# Editing a nanobody against ribosomal protein bL17

The target is the bacterial large ribosomal subunit protein bL17.

Target sequence: MRHQKTTRTLGRPKAQREALMRNLAESLILHEAIETTRAKAKELRTFVEPLITKAKGGTLTDRRNLIKALYTDKAIVKLMDDLGPRYKDRNGGYTRILKIGFRPNDGAEKVRIELV

Starting nanobody (both chains numbered sequentially, with no antibody scheme): QVQLVESGGSLVQPGGSLRLSCAASGRTSSIDAMGWFRQAPGKEREFVAAIKWSSGSTNYADSAKGRFTLSRDNTKNTVYLQMNSLKPDDTAVYYCAARVSTSSDGLGIYLTYWGQGTQVTVSS

In silico complex, binder last:
């Protein structure tokens, strides 16, 4: 059997990845725009857009599922009461990534990710 | 929250000089960088210069290099933009900006705060 040998841990523990994405998502939801690295912004998009889709449903089940995904009531309220209704008629594409931002010459390229 | 107050915008003649200042107040301990952007009528806001707060390292847009100098006073959370050899093309509203880290954990999440802007007009 040869399932095994190709398995090389990609480095980041699942718990650390989930914590990072939750923090990024809460920041984006609450502030509607953040700056971060391009890699994190791309990953954040795939994490946060399903949450917005879920918030559009507006049900108690939707709220409970969002509570499992995020840390704070403020983010849940923002999703359910503002972003869900805001994007009611839109199917995906709730975020955009822009190269416009601060350039303090400090390492990996930062990008702006914002809600449309 | 960080509040930014700009000052020093004025009308000057081509070839003249002007010094802008920007003071930060509020939760300033998380400021990562400060700097200046500008927006001319009908154009998008563009980067001018920034200084990294921890190292003092500066970076300038090509249009500013050699003419503008960014400096700081850490004790007052203030940056200064000295603008020399001003041209009509430098006419714009100049916005102070502060980049703030949102986490003590170093997660690489930043917010940018903006001042209200100060008008610089270069005209004879």
């Amino acid at each position: 059997m040869r399932h095994q040998k190709t398995t090389r841990t990609l480095g980041r523990p699942k718990a650390q990845r989930e914590a990072l994405m939750r923090n990024l998502a809460e920041s984006l939801i609450l502030h509607e725009a953040i700056e971060t690295t391009r890699a994190k912004a791309k990953e954040l998009r795939t994490f946060v857009e399903p949450l917005i889709t879920k918030a559009k449903g507006g049900t108690l089940t939707d709220r409970r599922n969002l509570i499992k995904a995020l840390y704070t009531d403020k983010a849940i309220v923002k999703l359910m009461d503002d972003l869900g209704p805001r994007y009611k008629d839109r199917n995906g594409g709730y975020t955009r990534i822009l190269k416009i931002g601060f350039r303090p010459n400090d390492g990996a390229e930062k990008v702006r990710i914002e809600l449309v | 929250q960080v509040q930014l107050v700009e000052s020093g915008g004025s009308l000057v003649q081509p070839g003249g000089s002007l010094r802008l200042s920007c003071a930060a107040s509020g939760r300033t301990s998380s400021i990562d960088a400060m700097g200046w952007f500008r927006q001319a009528p009908g154009k998008e806001r563009e980067f001018v210069a920034a200084i990294k707060w921890s190292s003092g390292s500066t970076n300038y847009a090509d249009s500013a290099k050699g003419r503008f100098t960014l400096s700081r006073d850490n004790t007052k959370n203030t940056v200064y933009l000295q603008m020399n050899s001003l041209k009509p093309d430098d006419t714009a509203v100049y916005y102070c900006a502060a980049r703030v880290s949102t986490s003590s954990d170093g997660l690489g999440i930043y917010l940018t705060y903006w001042g209200q802007g100060t008008q610089v007009t270069v005209s004879s």

Every structure and binding outcome here comes from computer prediction, and none has been measured in the lab.

Round 1. Q: Does A50Y+L111F favour or disfavour binding to the target? A: It is predicted to disfavour binding. In the starting design, A50 in CDR2 rests against the target's loop residue F102, while L111 in CDR3 touches the target's H31 and I34. The variant cannot be placed reliably on the target, so its new contacts are unknown. Both edits bring in larger, aromatic side chains, and either could crowd the interface.

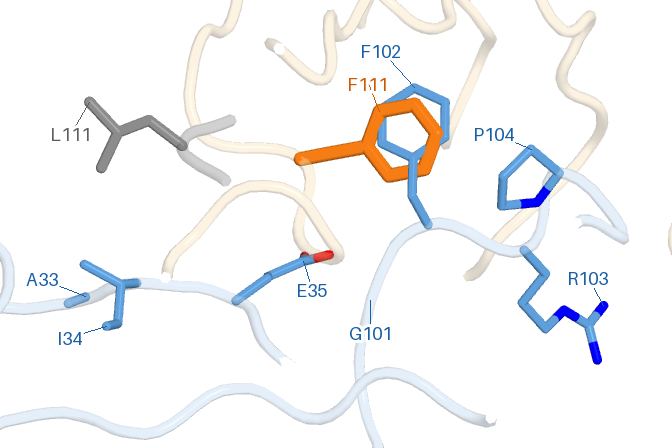
L111F laid onto the earlier pose near target I34, E35 and F102, with the old side chain gray, the new one orange and target residues blue. The close-ups each come from a single predicted structure, whose polar contacts are dashed; the text goes by what most predictions agree on, which may be fewer bonds.

Round 2. Q: How would you describe the impact of A33P+L107V on binding? A: Most likely negative, by the prediction. The binder's A33, in CDR1, meets target F102 and P104. Its L107, in CDR3, lies against the target's helical L20 and N23 and makes a backbone hydrogen bond to K40. No dependable pose emerges after the edits. Proline restricts the backbone and valine has less reach than leucine, so either could be responsible.

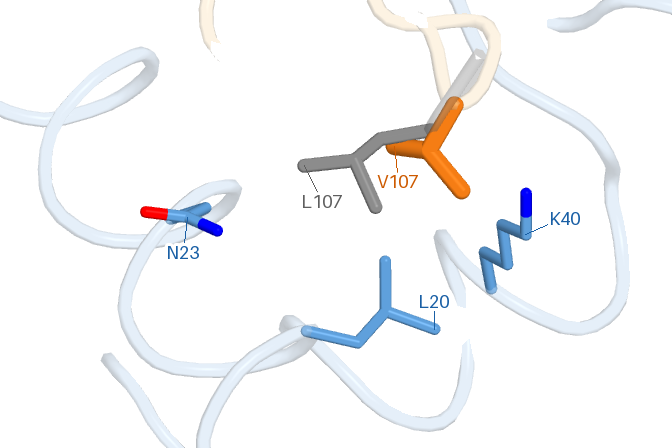
L107V beside target L20, N23 and K40.

Round 3. Q: Could R99K+I109N cost the binder some of its grip on the target? A: Yes, the predicted grip loosens. In CDR3, R99 lies along target F102 and P104 and forms a salt bridge with D106, while I109 nestles against target N23, L24 and I34. The variant's position is uncertain. Lysine keeps the charge but lacks arginine's flat head, and asparagine puts a polar amide on a largely greasy patch.

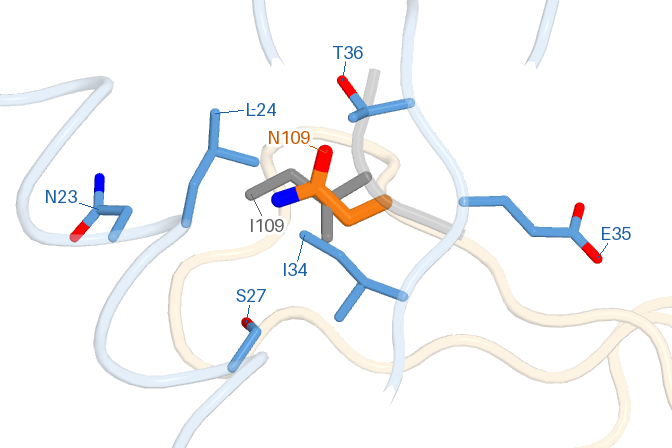
I109N among target N23, L24, S27 and I34.

Round 4. Q: Is L111I favourable or unfavourable for binding? A: Neither, as the prediction is about level with the best design so far. Isoleucine keeps leucine's contact with target H31 but loses the one with I34. Elsewhere, the binder's R99 gains a salt bridge to target E35. These shifts may offset each other, and the position seems to tolerate a similar aliphatic side chain. The edit is not carried forward.

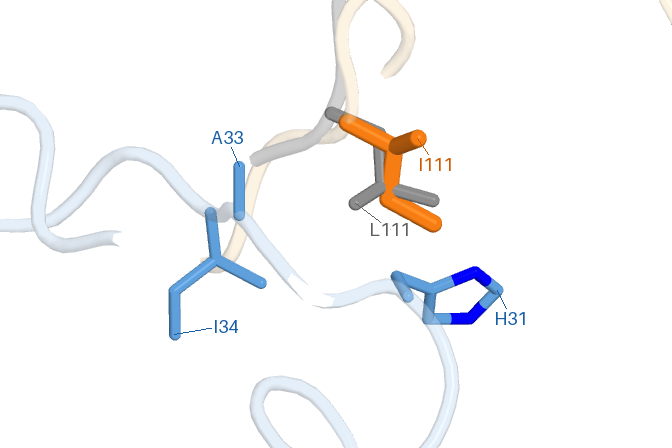
L111I next to target H31, A33 and I34.

Round 5. Q: What impact does K52E+L111D have on binding? A: The computed impact is negative. The binder's K52, in CDR2, forms a salt bridge with target D106, and glutamate would turn that attraction into repulsion. Aspartate at 111 replaces the hydrocarbon facing target H31 and I34 with a charge that prefers water. The variant finds no convincing pose, and the two effects cannot be separated.

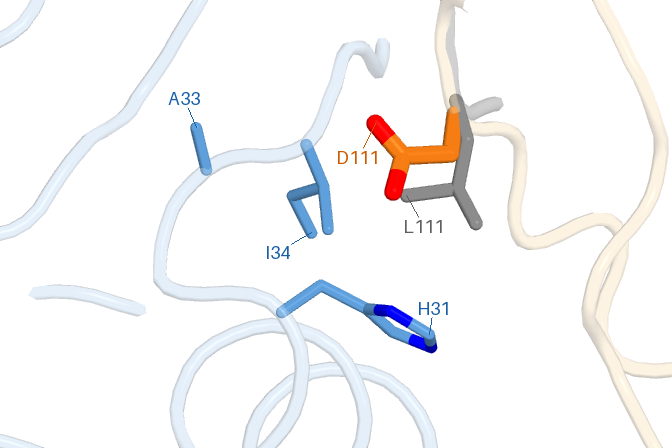
L111D laid onto the earlier pose, near target H31, A33 and I34.

Round 6. Q: Could R99Q loosen the binder's hold? A: Yes, the modelled hold weakens. This single edit leaves the complex without a trustworthy arrangement. Glutamine is shorter and neutral, so it cannot make arginine's salt bridge to target D106 and may cover less of F102 and P104. It also removes a positive charge near target K110, but any relief from that repulsion appears too small to compensate.

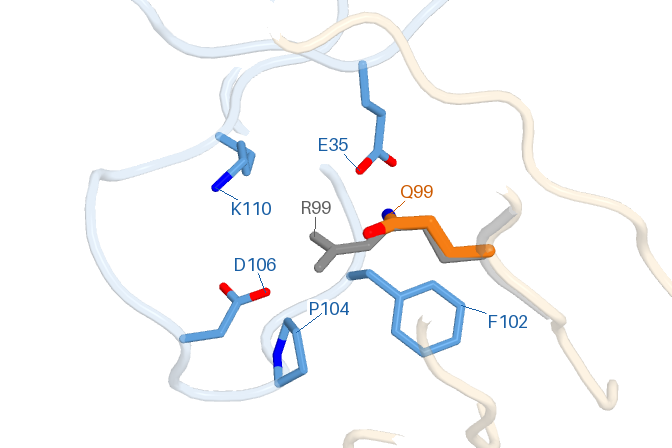
R99Q laid onto the earlier pose, with target F102, P104, D106 and K110.

Round 7. Q: Does N59S+I109K help or hinder binding? A: It is expected to hinder binding. The binder's N59, in CDR2, hydrogen bonds to the backbone of target R103 and touches N105. Serine may be too short to do the same. Lysine at 109 brings a charge to the spot where isoleucine meets target L24 and I34. Either explanation is plausible, but the variant's pose is too uncertain to show new contacts.

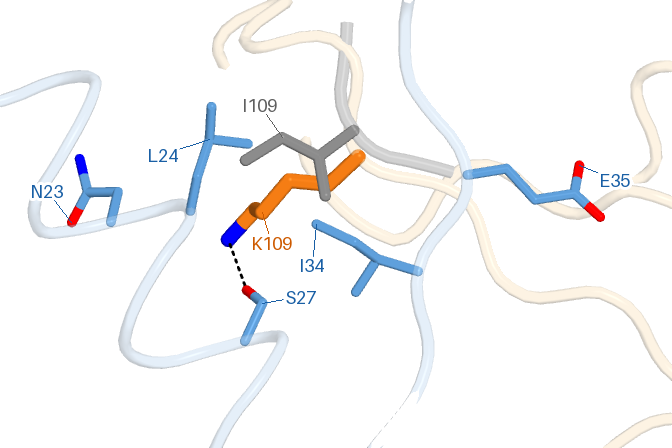
I109K beside target N23, L24, S27 and I34.

Round 8. Q: How would you describe the effect of K52R on binding? A: Negative, according to the prediction. Arginine could in principle keep lysine's salt bridge with target D106, yet the nanobody no longer settles into a clear position. Charge alone does not explain this. The site may suit lysine's length and compact tip better than arginine's broad head.

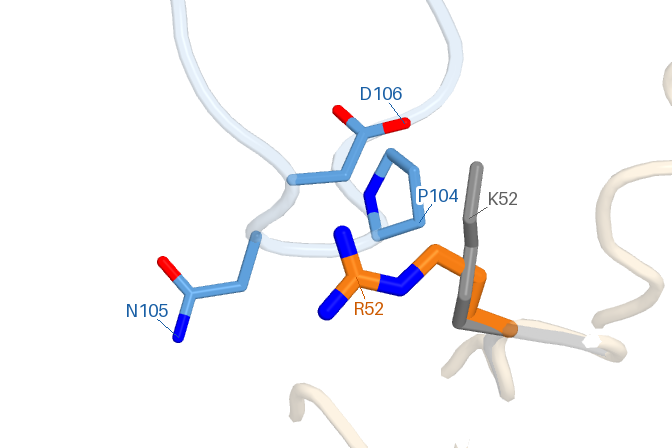
K52R laid onto the earlier pose, near target P104, N105 and D106.

Round 9. Q: Could I109L+Y110Q cost the binder some grip? A: Yes, the computed grip slackens. The binder's Y110 pairs backbone to backbone with E35 on a target strand, and it leans on E35 and target K110. Glutamine could keep the backbone bond but has no ring to offer. Leucine at 109 stays hydrophobic while presenting a different shape to target N23, L24 and I34. With no reliable pose, it is unclear which edit matters.

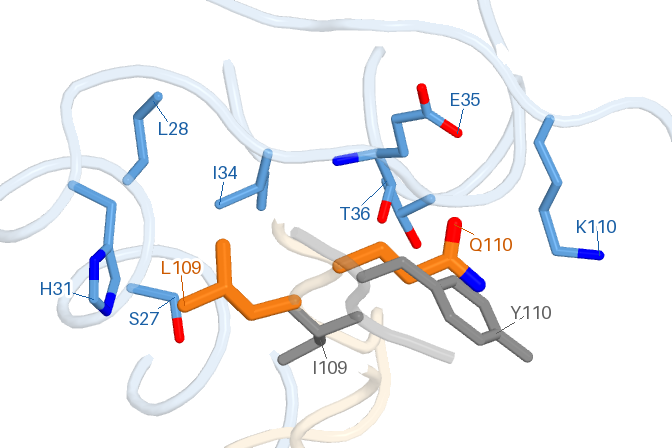
I109L+Y110Q laid onto the earlier pose, with target I34, E35, T36 and K110.

Round 10. Q: Does K52Q favour or disfavour binding? A: It disfavours binding in the prediction. Glutamine can form hydrogen bonds but cannot replace the salt bridge to target D106, and the variant's placement is unresolved. Together with round 8, this suggests that position 52 needs both the charge and the shape of lysine.

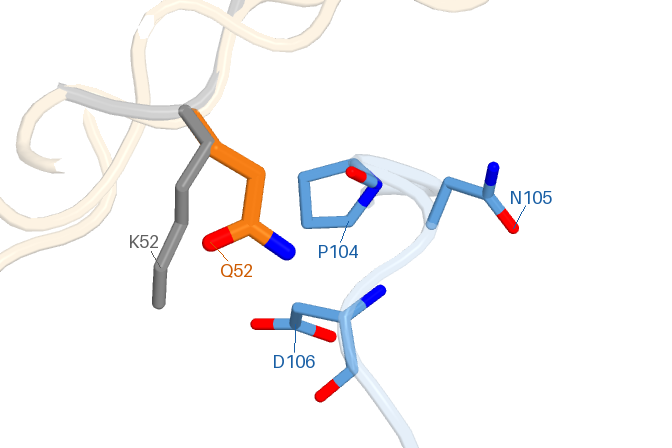
K52Q laid onto the earlier pose, beside target P104, N105 and D106.

Round 11. Q: What is the impact of D32K+R99Y on binding? A: The predicted impact is negative. The binder's D32, in CDR1, sits near the like-charged target D106, so lysine looks helpful on paper. However, tyrosine at 99 gives up a salt bridge to that same aspartate, and no firm pose results. Losing arginine could be enough, as in round 6, which leaves the value of D32K unknown.

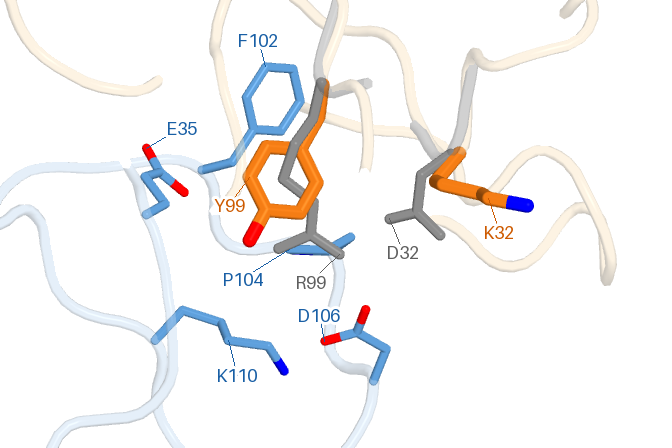
D32K+R99Y laid onto the earlier pose, near target F102, P104, D106 and K110.

Round 12. Q: Could A97P cost the binder some of its grip? A: No, the predicted grip tightens, and this variant becomes the best design so far. Position 97, at the base of CDR3, touches target F102 both before and after, so the contacts do not explain the gain. Proline's ring may fit the phenylalanine more snugly, or its rigid backbone may steady the loop. A97P is carried forward.

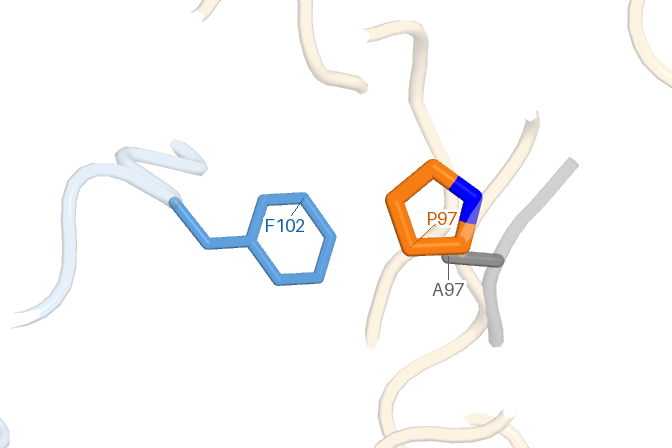
A97P against target F102.

Round 13. Q: Is D105S favourable or unfavourable for binding? A: It is predicted to be strongly unfavourable against the A97P design. The binder's D105, in CDR3, has no consistent contact with the target, yet the serine variant cannot be positioned with any assurance. Interface contacts offer no explanation. The aspartate may help shape the loop that presents the binder's L107 and I109.

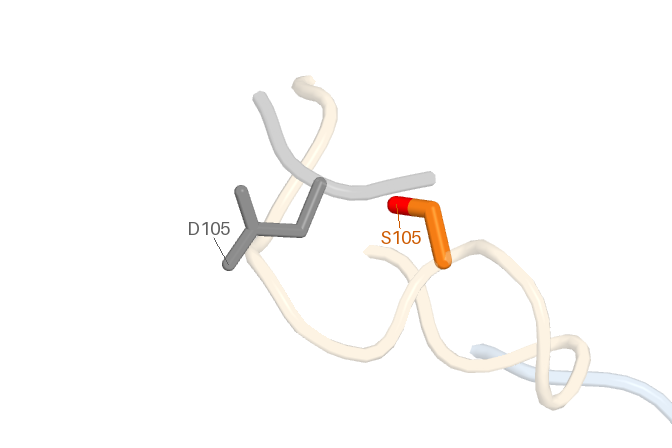
D105S laid onto the earlier pose, with no target residue close enough to be drawn.

Round 14. Q: How would you describe the impact of R99H+L107V? A: Strongly negative, by the prediction. Histidine is shorter than arginine and usually uncharged, a poor substitute in the salt bridge to target D106. Valine may fall short of target L20 and N23, which leucine reaches. The pose is again uncertain. Valine at 107 has only appeared alongside another edit, so its own cost is unknown.

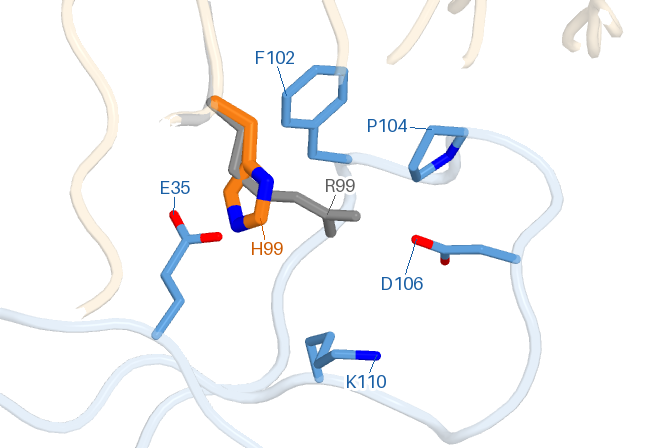
R99H laid onto the earlier pose, with target F102, P104, D106 and K110.

Round 15. Q: Could P97N+I109W weaken the binder's grip? A: Yes, the modelled grip loosens sharply. Asparagine replaces the helpful proline beside target F102 with a more flexible, polar residue. Tryptophan is much bulkier than the isoleucine lying against target N23, L24 and I34, and may not fit. No credible pose remains to show which edit does more harm.

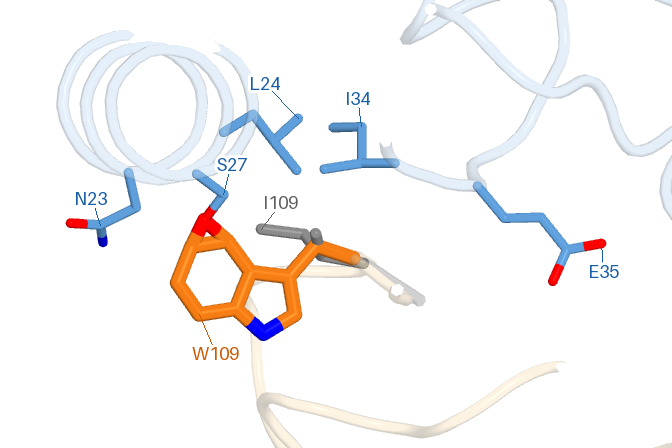
I109W among target N23, L24, S27 and I34.

Round 16. Q: Does T102L+L111I favour or disfavour binding? A: It is predicted to favour binding strongly, and both edits join A97P in the best design so far. The binder's T102, in CDR3, only grazes target S27, whereas leucine reaches H31 in the target's helix. I111 also touches H31, while giving up I34. Two aliphatic side chains now meet the histidine, which plausibly buries more of its ring. L111I alone made little difference in round 4, pointing to T102L, though the gain could depend on the combination.

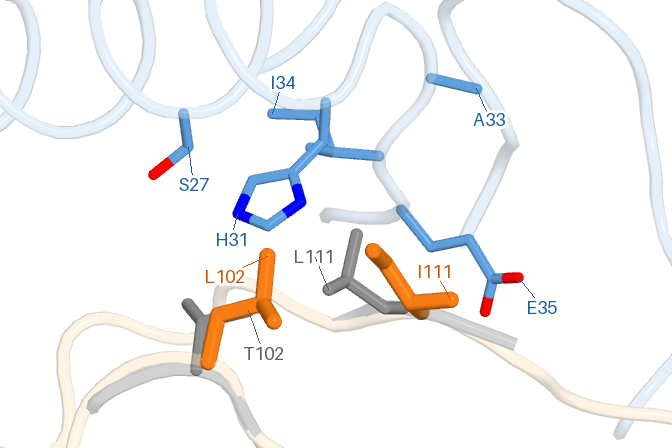
T102L+L111I around target S27, H31, A33 and I34.

Round 17. Q: What impact does A33F+I111N have on binding? A: The computed impact is strongly negative, so neither edit is kept. Phenylalanine adds a large ring where the binder's small A33 meets target F102 and P104. Asparagine makes position 111 polar where isoleucine rests on target H31. Crowding, lost hydrophobic contact or both could explain why the variant has no well-defined pose.

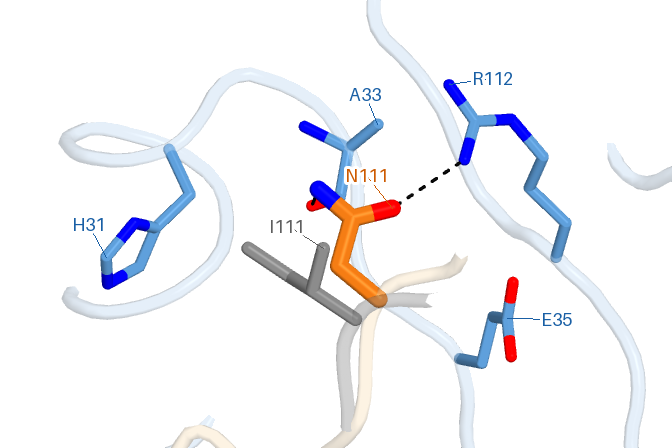
I111N near target H31, A33 and E35.

The best design overall is A97P+T102L+L111I. It is predicted to bind far better than the starting nanobody, although its modelled interface is only moderately confident.

Final sequence: QVQLVESGGSLVQPGGSLRLSCAASGRTSSIDAMGWFRQAPGKEREFVAAIKWSSGSTNYADSAKGRFTLSRDNTKNTVYLQMNSLKPDDTAVYYCPARVSLSSDGLGIYITYWGQGTQVTVSS

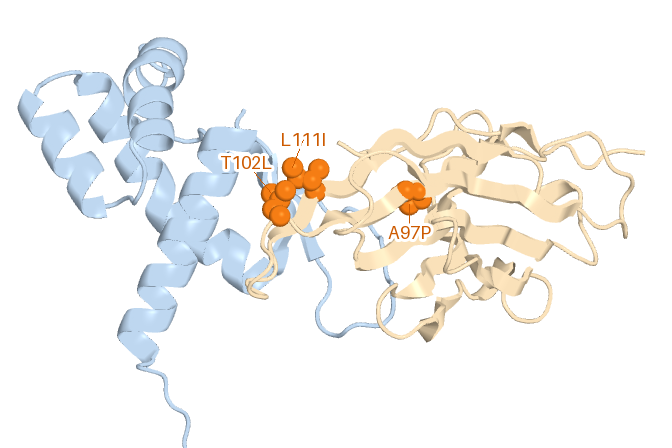
The final complex, with the target pale blue, the binder pale orange and side chains that differ from the start as orange spheres.

So what does bL17 want from a binder? Around the target's loop from G101 to D106, the predictions favour a close, largely hydrophobic cradle for F102, built from the binder's A33, F37, F47, A50, P97 and R99. They favour lysine at 52 and arginine at 99, each forming a salt bridge to target D106. The binder's N59 adds a hydrogen bond to the backbone of target R103.

On the target's helices and neighbouring strand, the predictions favour medium-sized aliphatic side chains from CDR3: L107 against target L20, I109 against L24 and I34, and L102 with I111 against H31. The binder's G108, Y110 and T112 hydrogen bond to the target strand at E35 and T36, largely through backbone atoms.

The clearest predicted liabilities are replacing the binder's K52, even with arginine, and losing R99 or the non-contacting D105. Large rings at 33, 50, 109 or 111, and polar or charged residues at 109 or 111, also look best avoided, though that evidence comes only from paired edits.